# Design review: an antibody Fv against an HPt domain

The starting design is an antibody Fv that sits across a largely helical, acidic face of a histidine-containing phosphotransfer (HPt) domain-containing protein from Pseudomonadota. All structures and binding outcomes here are computational estimates, and none has been measured.

Target sequence: MSDPVLNLDKLNAWRQMDPEGGAGFIKKLITIYLSSAPAFQIRIEHAIQAADSDALVRAAHTFKSSASNIGAELLADICRQLEEYGDKNQLSEATELLVEMQNESQRVITALKELLEEC

Starting design: VH: QVQLVQSGAEVKKPGASVKVSCKASGYTFTYDPMHWVRQAPGQGLEWMGRIYPRSGYTKYAPRLQDRVTMTRDTSTSTVYMELSSLRSEDTAVYYCARLNVLPPGTDKYEDYWGQGTTVTVSS VL: DVVMTQSPLSLPVTLGQPASISCKSSQSLLLRRGNADLNWFQQRPGQSPRRLIYKVSNRDSGVPDRFSGSGSGTDFTLKISRVEAEDVGVYYCMQDTRDPITFGQGTRLEIK

The predicted pose of the binder on its target:
């Protein structure tokens, strides 16, 4: 079973919508993601450490949106589940899923950096 | 398409154990748990527990937790449910299911159910 | 455990007439943001269960609009505005707000 890190079709669609016909728009999108994603990840980690379900819901919602925009569909799904666990006050389940979030976030960062080098 | 295919029917004696498999294929982008639900003949649905296939974390219904074990094999995309110390009241159809999945980019929940595995416990 | 109690357990209905099924929980199912994770499933004879309603009132994909759900807190209702022959089966409410997940006993809907 292979789990793709990025939905390349979604990223290629963004490239085709670039008004200047190149990779400039997609590079900007990736750069914005890379600059903000570590902060979003830390907010989730802190919310779980503090057992703050409301903070977890808000942080997971934000990271989910950011991940979905860049085509990181597995990471977005992990964040959706973290959001639901926060809503249900199921912090033990959120703690178990945190490692998966961290691993997938690193896979996304690595994949996006490789895309920037190839452009 | 996501598809859950379960192992075949089993006939067991009281006191034995049964291990039912559920193989997933198709769309695999989610981290949602796999649930096990059983239904005795003419009876309602009973949730047995769930397993998170990627981590192996499990949560069992308290009523069954001393007799049920759920495991997975990530290399074959297969989860297992084992029920020990079988009794006649364990005769049921056993379903695996991915419940309440919200695929990326959608607002609509989806459920995926296995076809069911009949387990008969009789002497 | 949250006990889910359905009524009636047997519901004979004339074709074309409305049907209503009650589900009551032993504890409030209200989530922090106001929604309950209360679901309705239909099981036709010989088939796996099929979700009709999620989060109290939302119809699942492909579910006819004659099915509707309502309620809050501990009291929930599934309504069928006009029963059709294909609606025969057993209906279950299910809560996923608190572990363990629990189902109601089921309501068998039959055509008179």
């Amino acid at each position: 079973m292979s789990d793709p890190v990025l939905n390349l079709d979604k990223l290629n669609a963004w490239r085709q919508m670039d008004p200047e016909g190149g990779a400039g728009f997609i590079k900007k999108l990736i750069t914005i993601y890379l600059s903000s994603a570590p902060a979003f990840q830390i907010r989730i980690e802190h919310a779980i450490q503090a057992a703050d379900s409301d903070a977890l819901v808000r942080a997971a919602h934000t990271f989910k949106s950011s991940a979905s925009n860049i085509g990181a569909e597995l990471l977005a799904d992990i964040c959706r589940q973290l959001e639901e666990y926060g809503d249900k006050n199921q912090l033990s389940e959120a703690t178990e899923l945190l490692v998966e979030m961290q691993n997938e976030s690193q896979r996304v960062i690595t994949a996006l950096k490789e895309l920037l080098e190839e452009c | 398409q996501v598809q859950l295919v379960q192992s075949g029917a089993e006939v067991k004696k009281p006191g034995a154990s049964v291990k039912v498999s559920c193989k997933a294929s198709g769309y695999t982008f989610t981290y949602d748990p796999m649930h096990w639900v059983r239904q005795a003949p003419g009876q309602g649905l009973e949730w047995m527990g769930r397993i998170y296939p990627r981590s192996g974390y499990t949560k069992y219904a308290p009523r069954l937790q001393d007799r049920v074990t759920m495991t997975r094999d990530t290399s074959t995309s297969t989860v297992y449910m084992e029920l020990s110390s079988l009794r006649s009241e364990d005769t049921a159809v056993y379903y695996c299911a991915r419940l309440n999945v919200l695929p990326p980019g959608t607002d609509k929940y989806e459920d995926y159910w296995g076809q069911g595995t009949t387990v008969t416990v009789s002497s | 455990d949250v006990v889910m109690t359905q009524s009636p357990l047997s519901l004979p209905v004339t074709l074309g007439q409305p049907a209503s099924i009650s589900c009551k929980s032993s504890q409030s199912l209200l989530l922090r943001r106001g929604n309950a994770d209360l679901n309705w499933f239909q099981q036709r004879p010989g088939q796996s269960p099929r979700r009709l309603i999620y989060k109290v009132s939302n119809r699942d994909s492909g579910v006819p609009d004659r099915f509707s759900g309502s309620g809050s807190g501990t009291d929930f209702t599934l309504k069928i505005s006009r029963v059709e022959a294909e609606d025969v089966g057993v209906y279950y409410c299910m809560q996923d707000t608190r572990d363990p997940i629990t189902f109601g006993q089921g309501t068998r809907l039959e055509i008179k």

HC and LC denote the binder's heavy and light chains, each numbered sequentially instead of by an antibody scheme. HC Tyr31 lies against target Leu74 and Ile78, HC Tyr52 hydrogen-bonds to target Tyr85, and HC Arg50 and Lys59 pair with target Glu93. LC Arg32 and Arg33 form salt bridges with target Asp54 and Asp87, respectively, while LC Asp37 and Asp96 share target Lys88.

Each round is compared with the parent, the best design up to that point.

## CDR-L3 beside target Lys88

Round 1 makes LC p.Thr97Ser, which is expected to help. Both threonine and serine only graze target Lys88, so the local contact does not explain the gain. Elsewhere, HC Tyr31 gains packing with target Leu97, and LC Arg32 adds contact with target Ser53 and a backbone hydrogen bond with target Asp87. Removing a methyl group may let the loops settle differently. The substitution is carried forward.

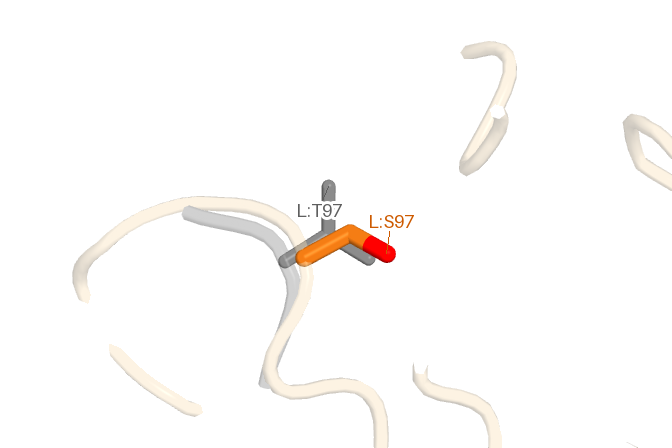
LC p.Thr97Ser, with the old side chain gray and the new one orange; target residues, blue in close-ups, are too distant to appear. Here and below, any dashes link polar atoms that lie close in one sampled model; only those that persist from model to model count as bonds in the text.

## CDR-H1 and CDR-H3 on the helices

Round 2 combines HC p.Pro33Leu with HC p.Tyr109Asp and underperforms in silico. Leucine brushes target Tyr85 where proline has no stable contact, but aspartate gives up the tyrosine's packing against target Arg80. The pose shifts, and HC Tyr31 loses target Ile78, Leu97 and Glu100. New contacts elsewhere apparently fail to compensate, and the parent stays.

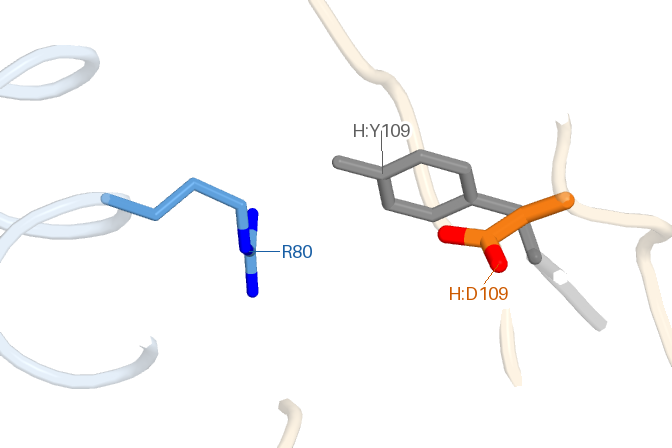
HC p.Tyr109Asp beside target Arg80.

Round 3, HC p.Tyr31Ser, is predicted to be severely damaging. The parent's tyrosine rests against target Leu74, Ile78, Leu97 and Glu100 and hydrogen-bonds to that glutamate. The variant cannot be placed reliably on the target. Serine keeps a hydroxyl but is probably too small to cover this mostly hydrophobic patch.

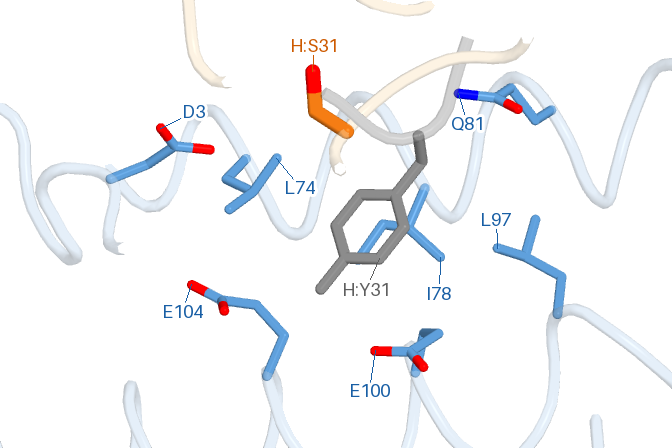
HC p.Tyr31Ser laid onto the parent's pose, with target Leu74, Ile78, Leu97 and Glu100 among the residues drawn.

In round 4, the calculation strongly disfavors HC p.Leu102Glu. Leucine makes only glancing contact with target Asp77, yet the variant has no dependable binding mode. A plausible cause is repulsion between the new carboxylate and target Asp77 and Glu84, despite the nearby Arg80.

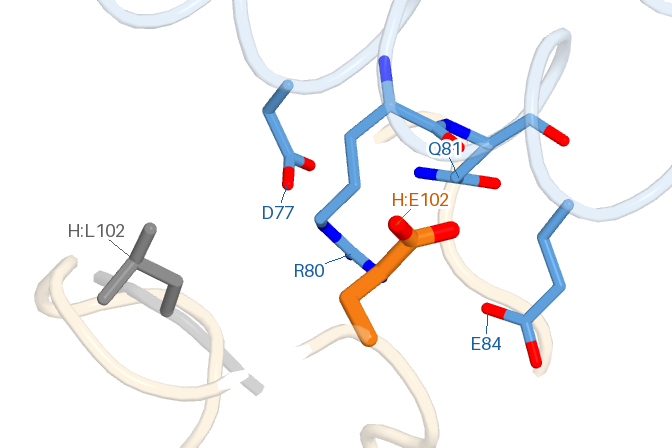
HC p.Leu102Glu laid onto the parent's pose, near target Asp77, Arg80, Gln81 and Glu84.

## The light chain around target Asp87 and Lys88

Round 5 introduces LC p.Arg33Pro, which is expected to hurt badly. Arginine lies along target Val57, Glu83 and Asp87, with a salt bridge to Glu83 and a backbone hydrogen bond to Asp87. No convincing pose emerges with proline. It lacks both the charge and the backbone NH and also constrains the loop, any of which could matter.

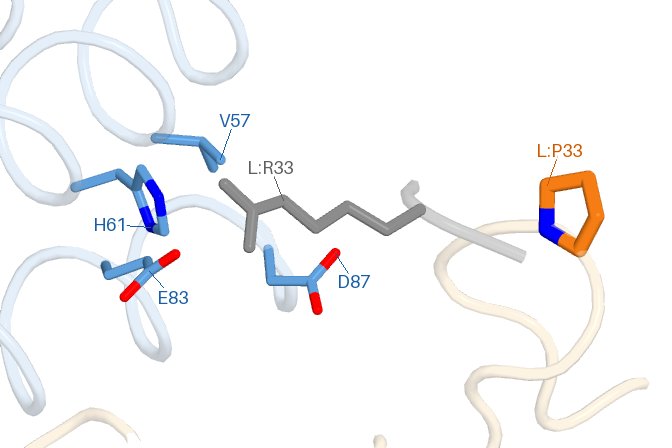
LC p.Arg33Pro laid onto the parent's pose, with target Val57, His61, Glu83 and Asp87.

Round 6 pairs LC p.Leu31Arg with LC p.Asp96Glu and greatly underperforms in silico. In the parent, leucine packs against target Asp87 and Lys88, while aspartate holds Lys88 through a salt bridge and a backbone hydrogen bond. The variant's placement is uncertain. Arginine may repel the lysine, or the longer glutamate may fit poorly; the pair cannot distinguish these possibilities.

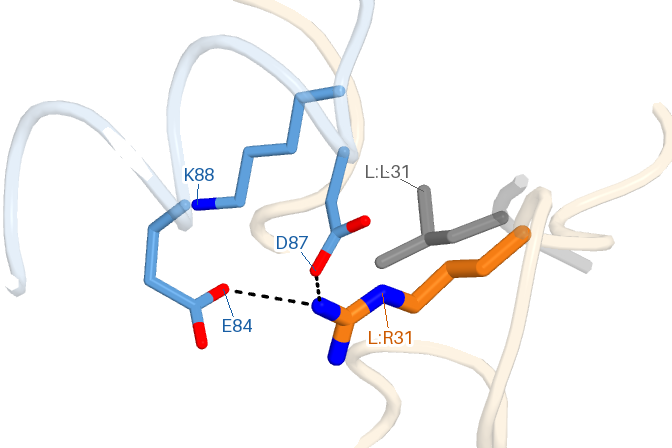
LC p.Leu31Arg with target Glu84, Asp87 and Lys88.

Round 7, LC p.Asp37Gly with LC p.Asp99Tyr, is predicted to be highly advantageous. Glycine gives up the salt bridge to target Lys88. Tyrosine lightly touches target Gln90 and replaces a negative charge close to target Glu93. The pose shifts, bringing HC Phe29 against target Pro4, Leu6 and Asn7, while HC Arg50, Tyr52 and Tyr57 lose contacts with target Glu93. Relief of repulsion may contribute, as may a more flexible CDR-L1, but neither substitution is tested alone. Both enter the parent.

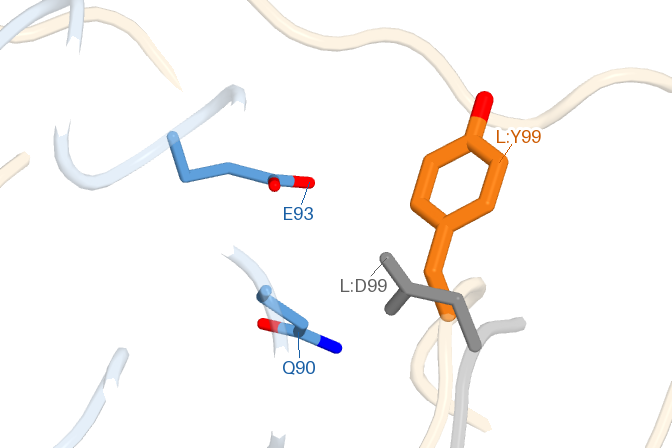
LC p.Asp99Tyr with target Gln90 and Glu93.

## CDR-H2 along target Glu96 and Glu100

Round 8 brings HC p.Arg54Glu and HC p.Tyr57Phe, a pair strongly disfavored by the calculation. The parent's arginine forms a salt bridge with target Asp3 and packs against Leu74, although it lies near target Arg107. The tyrosine hydrogen-bonds to the backbone of target Glu96. The variant yields no trustworthy pose, consistent with charge reversal and hydroxyl removal breaking these polar links.

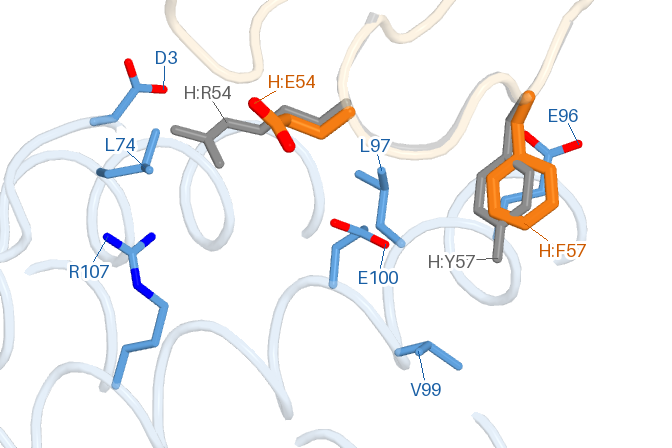
HC p.Arg54Glu and p.Tyr57Phe laid onto the parent's pose, with target residues including Asp3, Leu74, Glu96 and Arg107.

Round 9, HC p.Pro33Ser with HC p.Ser55Lys, is expected to hurt substantially. HC position 33 loses its faint contact with target Gln81. Lysine keeps the packing of HC Ser55 against target Glu100 and adds a salt bridge, and further salt bridges appear elsewhere. However, HC Tyr31 loses target Ile78 and Leu97, and HC Phe29 loses target Leu6. The added charge pairs seem a poor exchange for hydrophobic packing, and the parent stays.

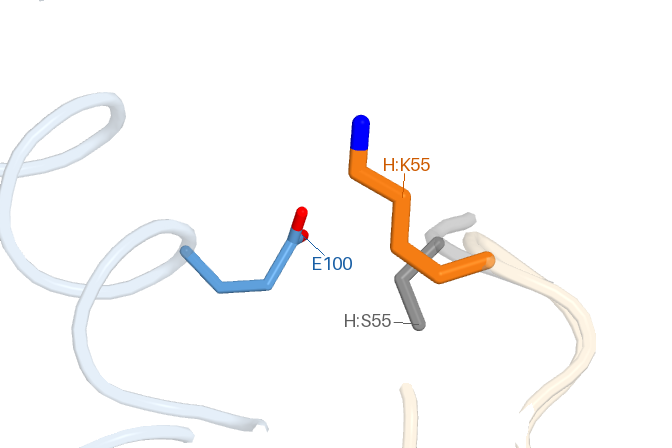
HC p.Ser55Lys beside target Glu100.

## CDR-L1 and CDR-L3 near target Asp54 and Gln90

In round 10, LC p.Arg32Ile with LC p.Tyr99Ser outperforms the parent in silico. Isoleucine trades the salt bridge to target Asp54 for packing against it and preserves the backbone hydrogen bonds with target Asp87. Serine skims target Gln90 and Glu93. HC Asp32 and Tyr109 lose a salt bridge and packing, respectively, with target Arg80, so the contacts offer no clear reason for the gain. The result does suggest that LC position 99 needs no aromatic ring. Both substitutions are carried forward.

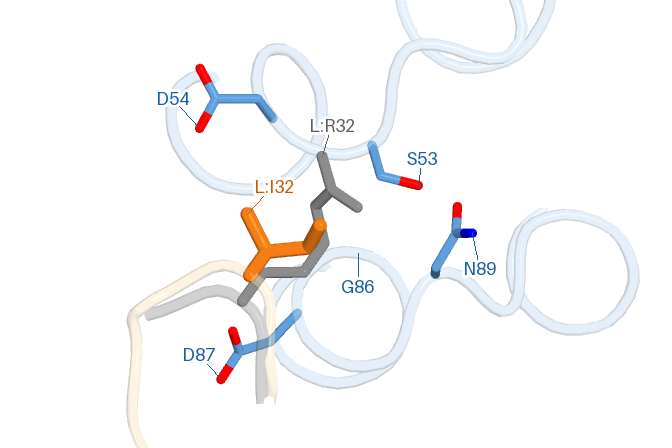
LC p.Arg32Ile with target Ser53, Asp54, Gly86, Asp87 and Asn89.

## The heavy-chain loops and CDR-L1

Round 11 combines HC p.Phe29Ser and HC p.Tyr31Phe and is predicted to be tolerated, with essentially no change. HC position 29 exchanges packing against target Pro4 for marginal contact with Glu73 and Leu74. HC Phe31 keeps the tyrosine's packing partners, loses the hydrogen bond to target Glu100 and adds a backbone hydrogen bond to target Gln81. Read alongside round 3, this suggests that the ring matters more than the hydroxyl, although the two substitutions could offset each other. The parent is retained.

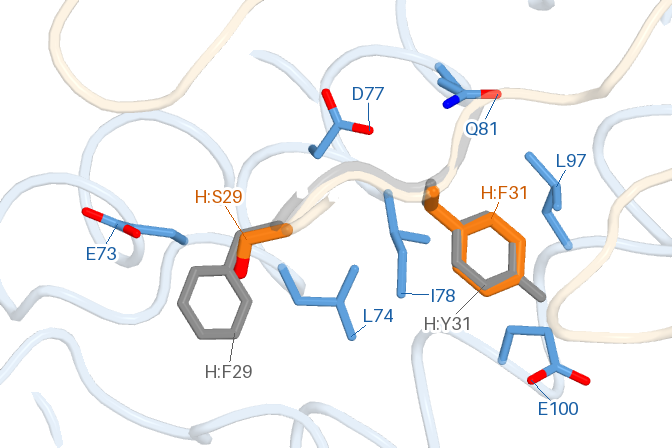
HC p.Tyr31Phe and p.Phe29Ser with target residues including Leu74, Ile78, Gln81, Leu97 and Glu100.

Round 12, HC p.Ser55Lys with HC p.Tyr109Asp, is predicted to be very damaging. Lysine rests against target Glu100 as serine does, this time without a salt bridge, and aspartate loses the tyrosine's light contact with target Arg80. HC Pro104 also leaves target Glu73, and LC Lys55 loses its salt bridge to target Glu84. Each substitution appears in an earlier disfavored pair, which makes both suspect without isolating either.

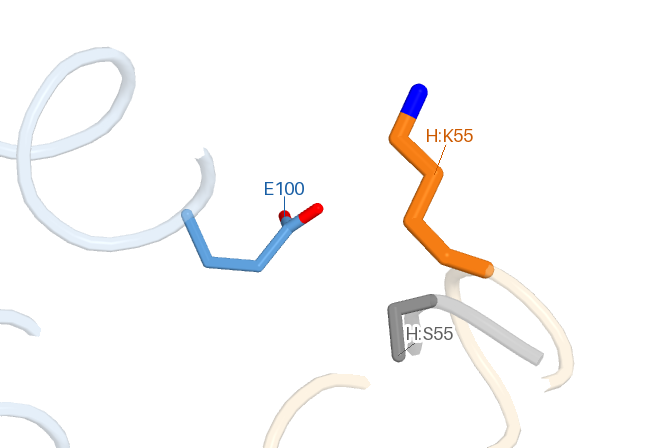
HC p.Ser55Lys next to target Glu100.

Round 13 makes LC p.Ile32Leu, and the calculation heavily disfavors it. Isoleucine's contacts with target Asp54 and Asp87 disappear, including the backbone hydrogen bonds. Leucine instead meets target Asn12, outside the parent's site. Branching near the backbone may help isoleucine shape the loop, but arginine holds the same hydrogen bonds without it, so the size of this effect remains unexplained.

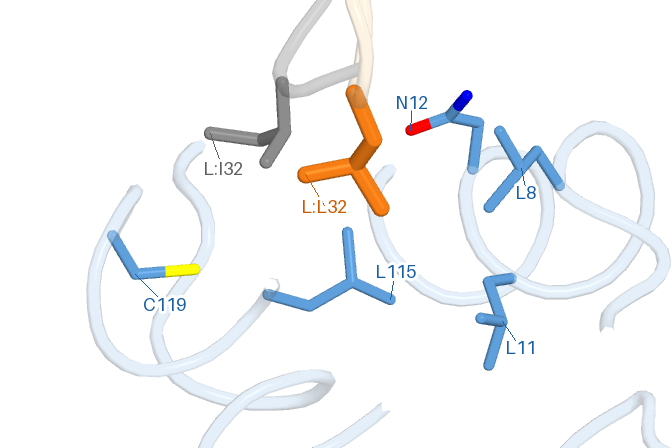
LC p.Ile32Leu with the parent laid onto the new pose, near target Leu8, Leu11, Asn12, Leu115 and Cys119.

Round 14 pairs HC p.Arg50Lys with HC p.Tyr109Gln and underperforms in silico by a wide margin. The salt bridge from HC position 50 moves from target Glu96 to Glu93, and glutamine loses the slight contact with target Arg80. Packing is lost at target Leu97, Leu74 and Glu73, by HC Tyr52, Arg54 and Pro104 respectively. These wider losses may explain the result, and either substitution could cause them.

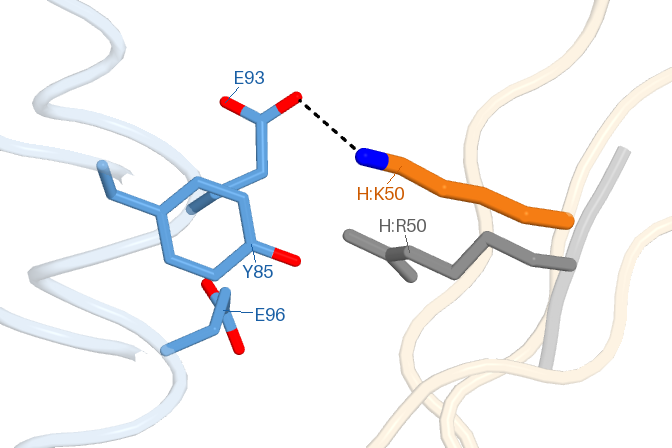
HC p.Arg50Lys with target Tyr85, Glu93 and Glu96.

## The whole interface

The best design comes from round 10 and far outperforms the start in silico. Relative to the start, it carries LC p.Arg32Ile, p.Asp37Gly, p.Thr97Ser and p.Asp99Ser, with the heavy chain unchanged. Its interface is predicted with confidence.

Final design: VH: QVQLVQSGAEVKKPGASVKVSCKASGYTFTYDPMHWVRQAPGQGLEWMGRIYPRSGYTKYAPRLQDRVTMTRDTSTSTVYMELSSLRSEDTAVYYCARLNVLPPGTDKYEDYWGQGTTVTVSS VL: DVVMTQSPLSLPVTLGQPASISCKSSQSLLLIRGNAGLNWFQQRPGQSPRRLIYKVSNRDSGVPDRFSGSGSGTDFTLKISRVEAEDVGVYYCMQDSRSPITFGQGTRLEIK

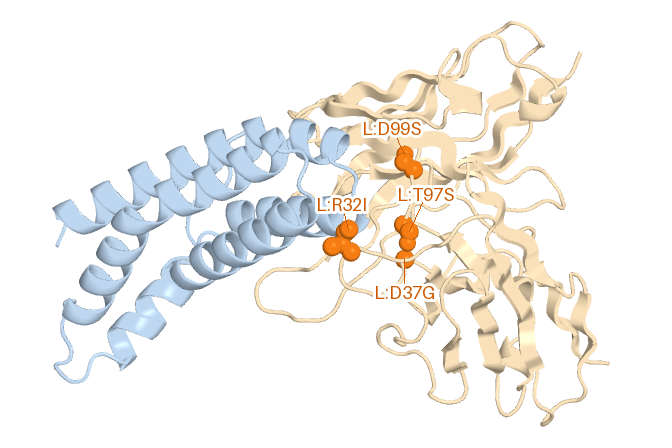
The final complex, with the target pale blue, the binder pale orange and side chains that differ from the start as orange spheres.

On the heavy chain, the predictions favor an aromatic ring at HC position 31 over target Leu74, Ile78 and Leu97, and leucine over glutamate at HC position 102. Paired substitutions also support keeping HC Pro33, Arg50, Arg54, Ser55, Tyr57 and Tyr109, with less certainty about each.

On the light chain, they favor LC Ile32 and Arg33, which hold target Asp87 through backbone hydrogen bonds while the arginine pairs with target Glu83. Evidence from pairs supports LC Leu31 and Asp96 around target Lys88, glycine at LC position 37 and an uncharged residue at LC position 99. Serine is preferred to threonine at LC position 97.

The predictions argue against shrinking HC Tyr31, placing acids beside the target's carboxylates, and disturbing CDR-L1 with leucine at position 32 or proline at position 33. Acidic as this surface is, they favor preserving its hydrophobic packing over adding salt bridges at that packing's expense.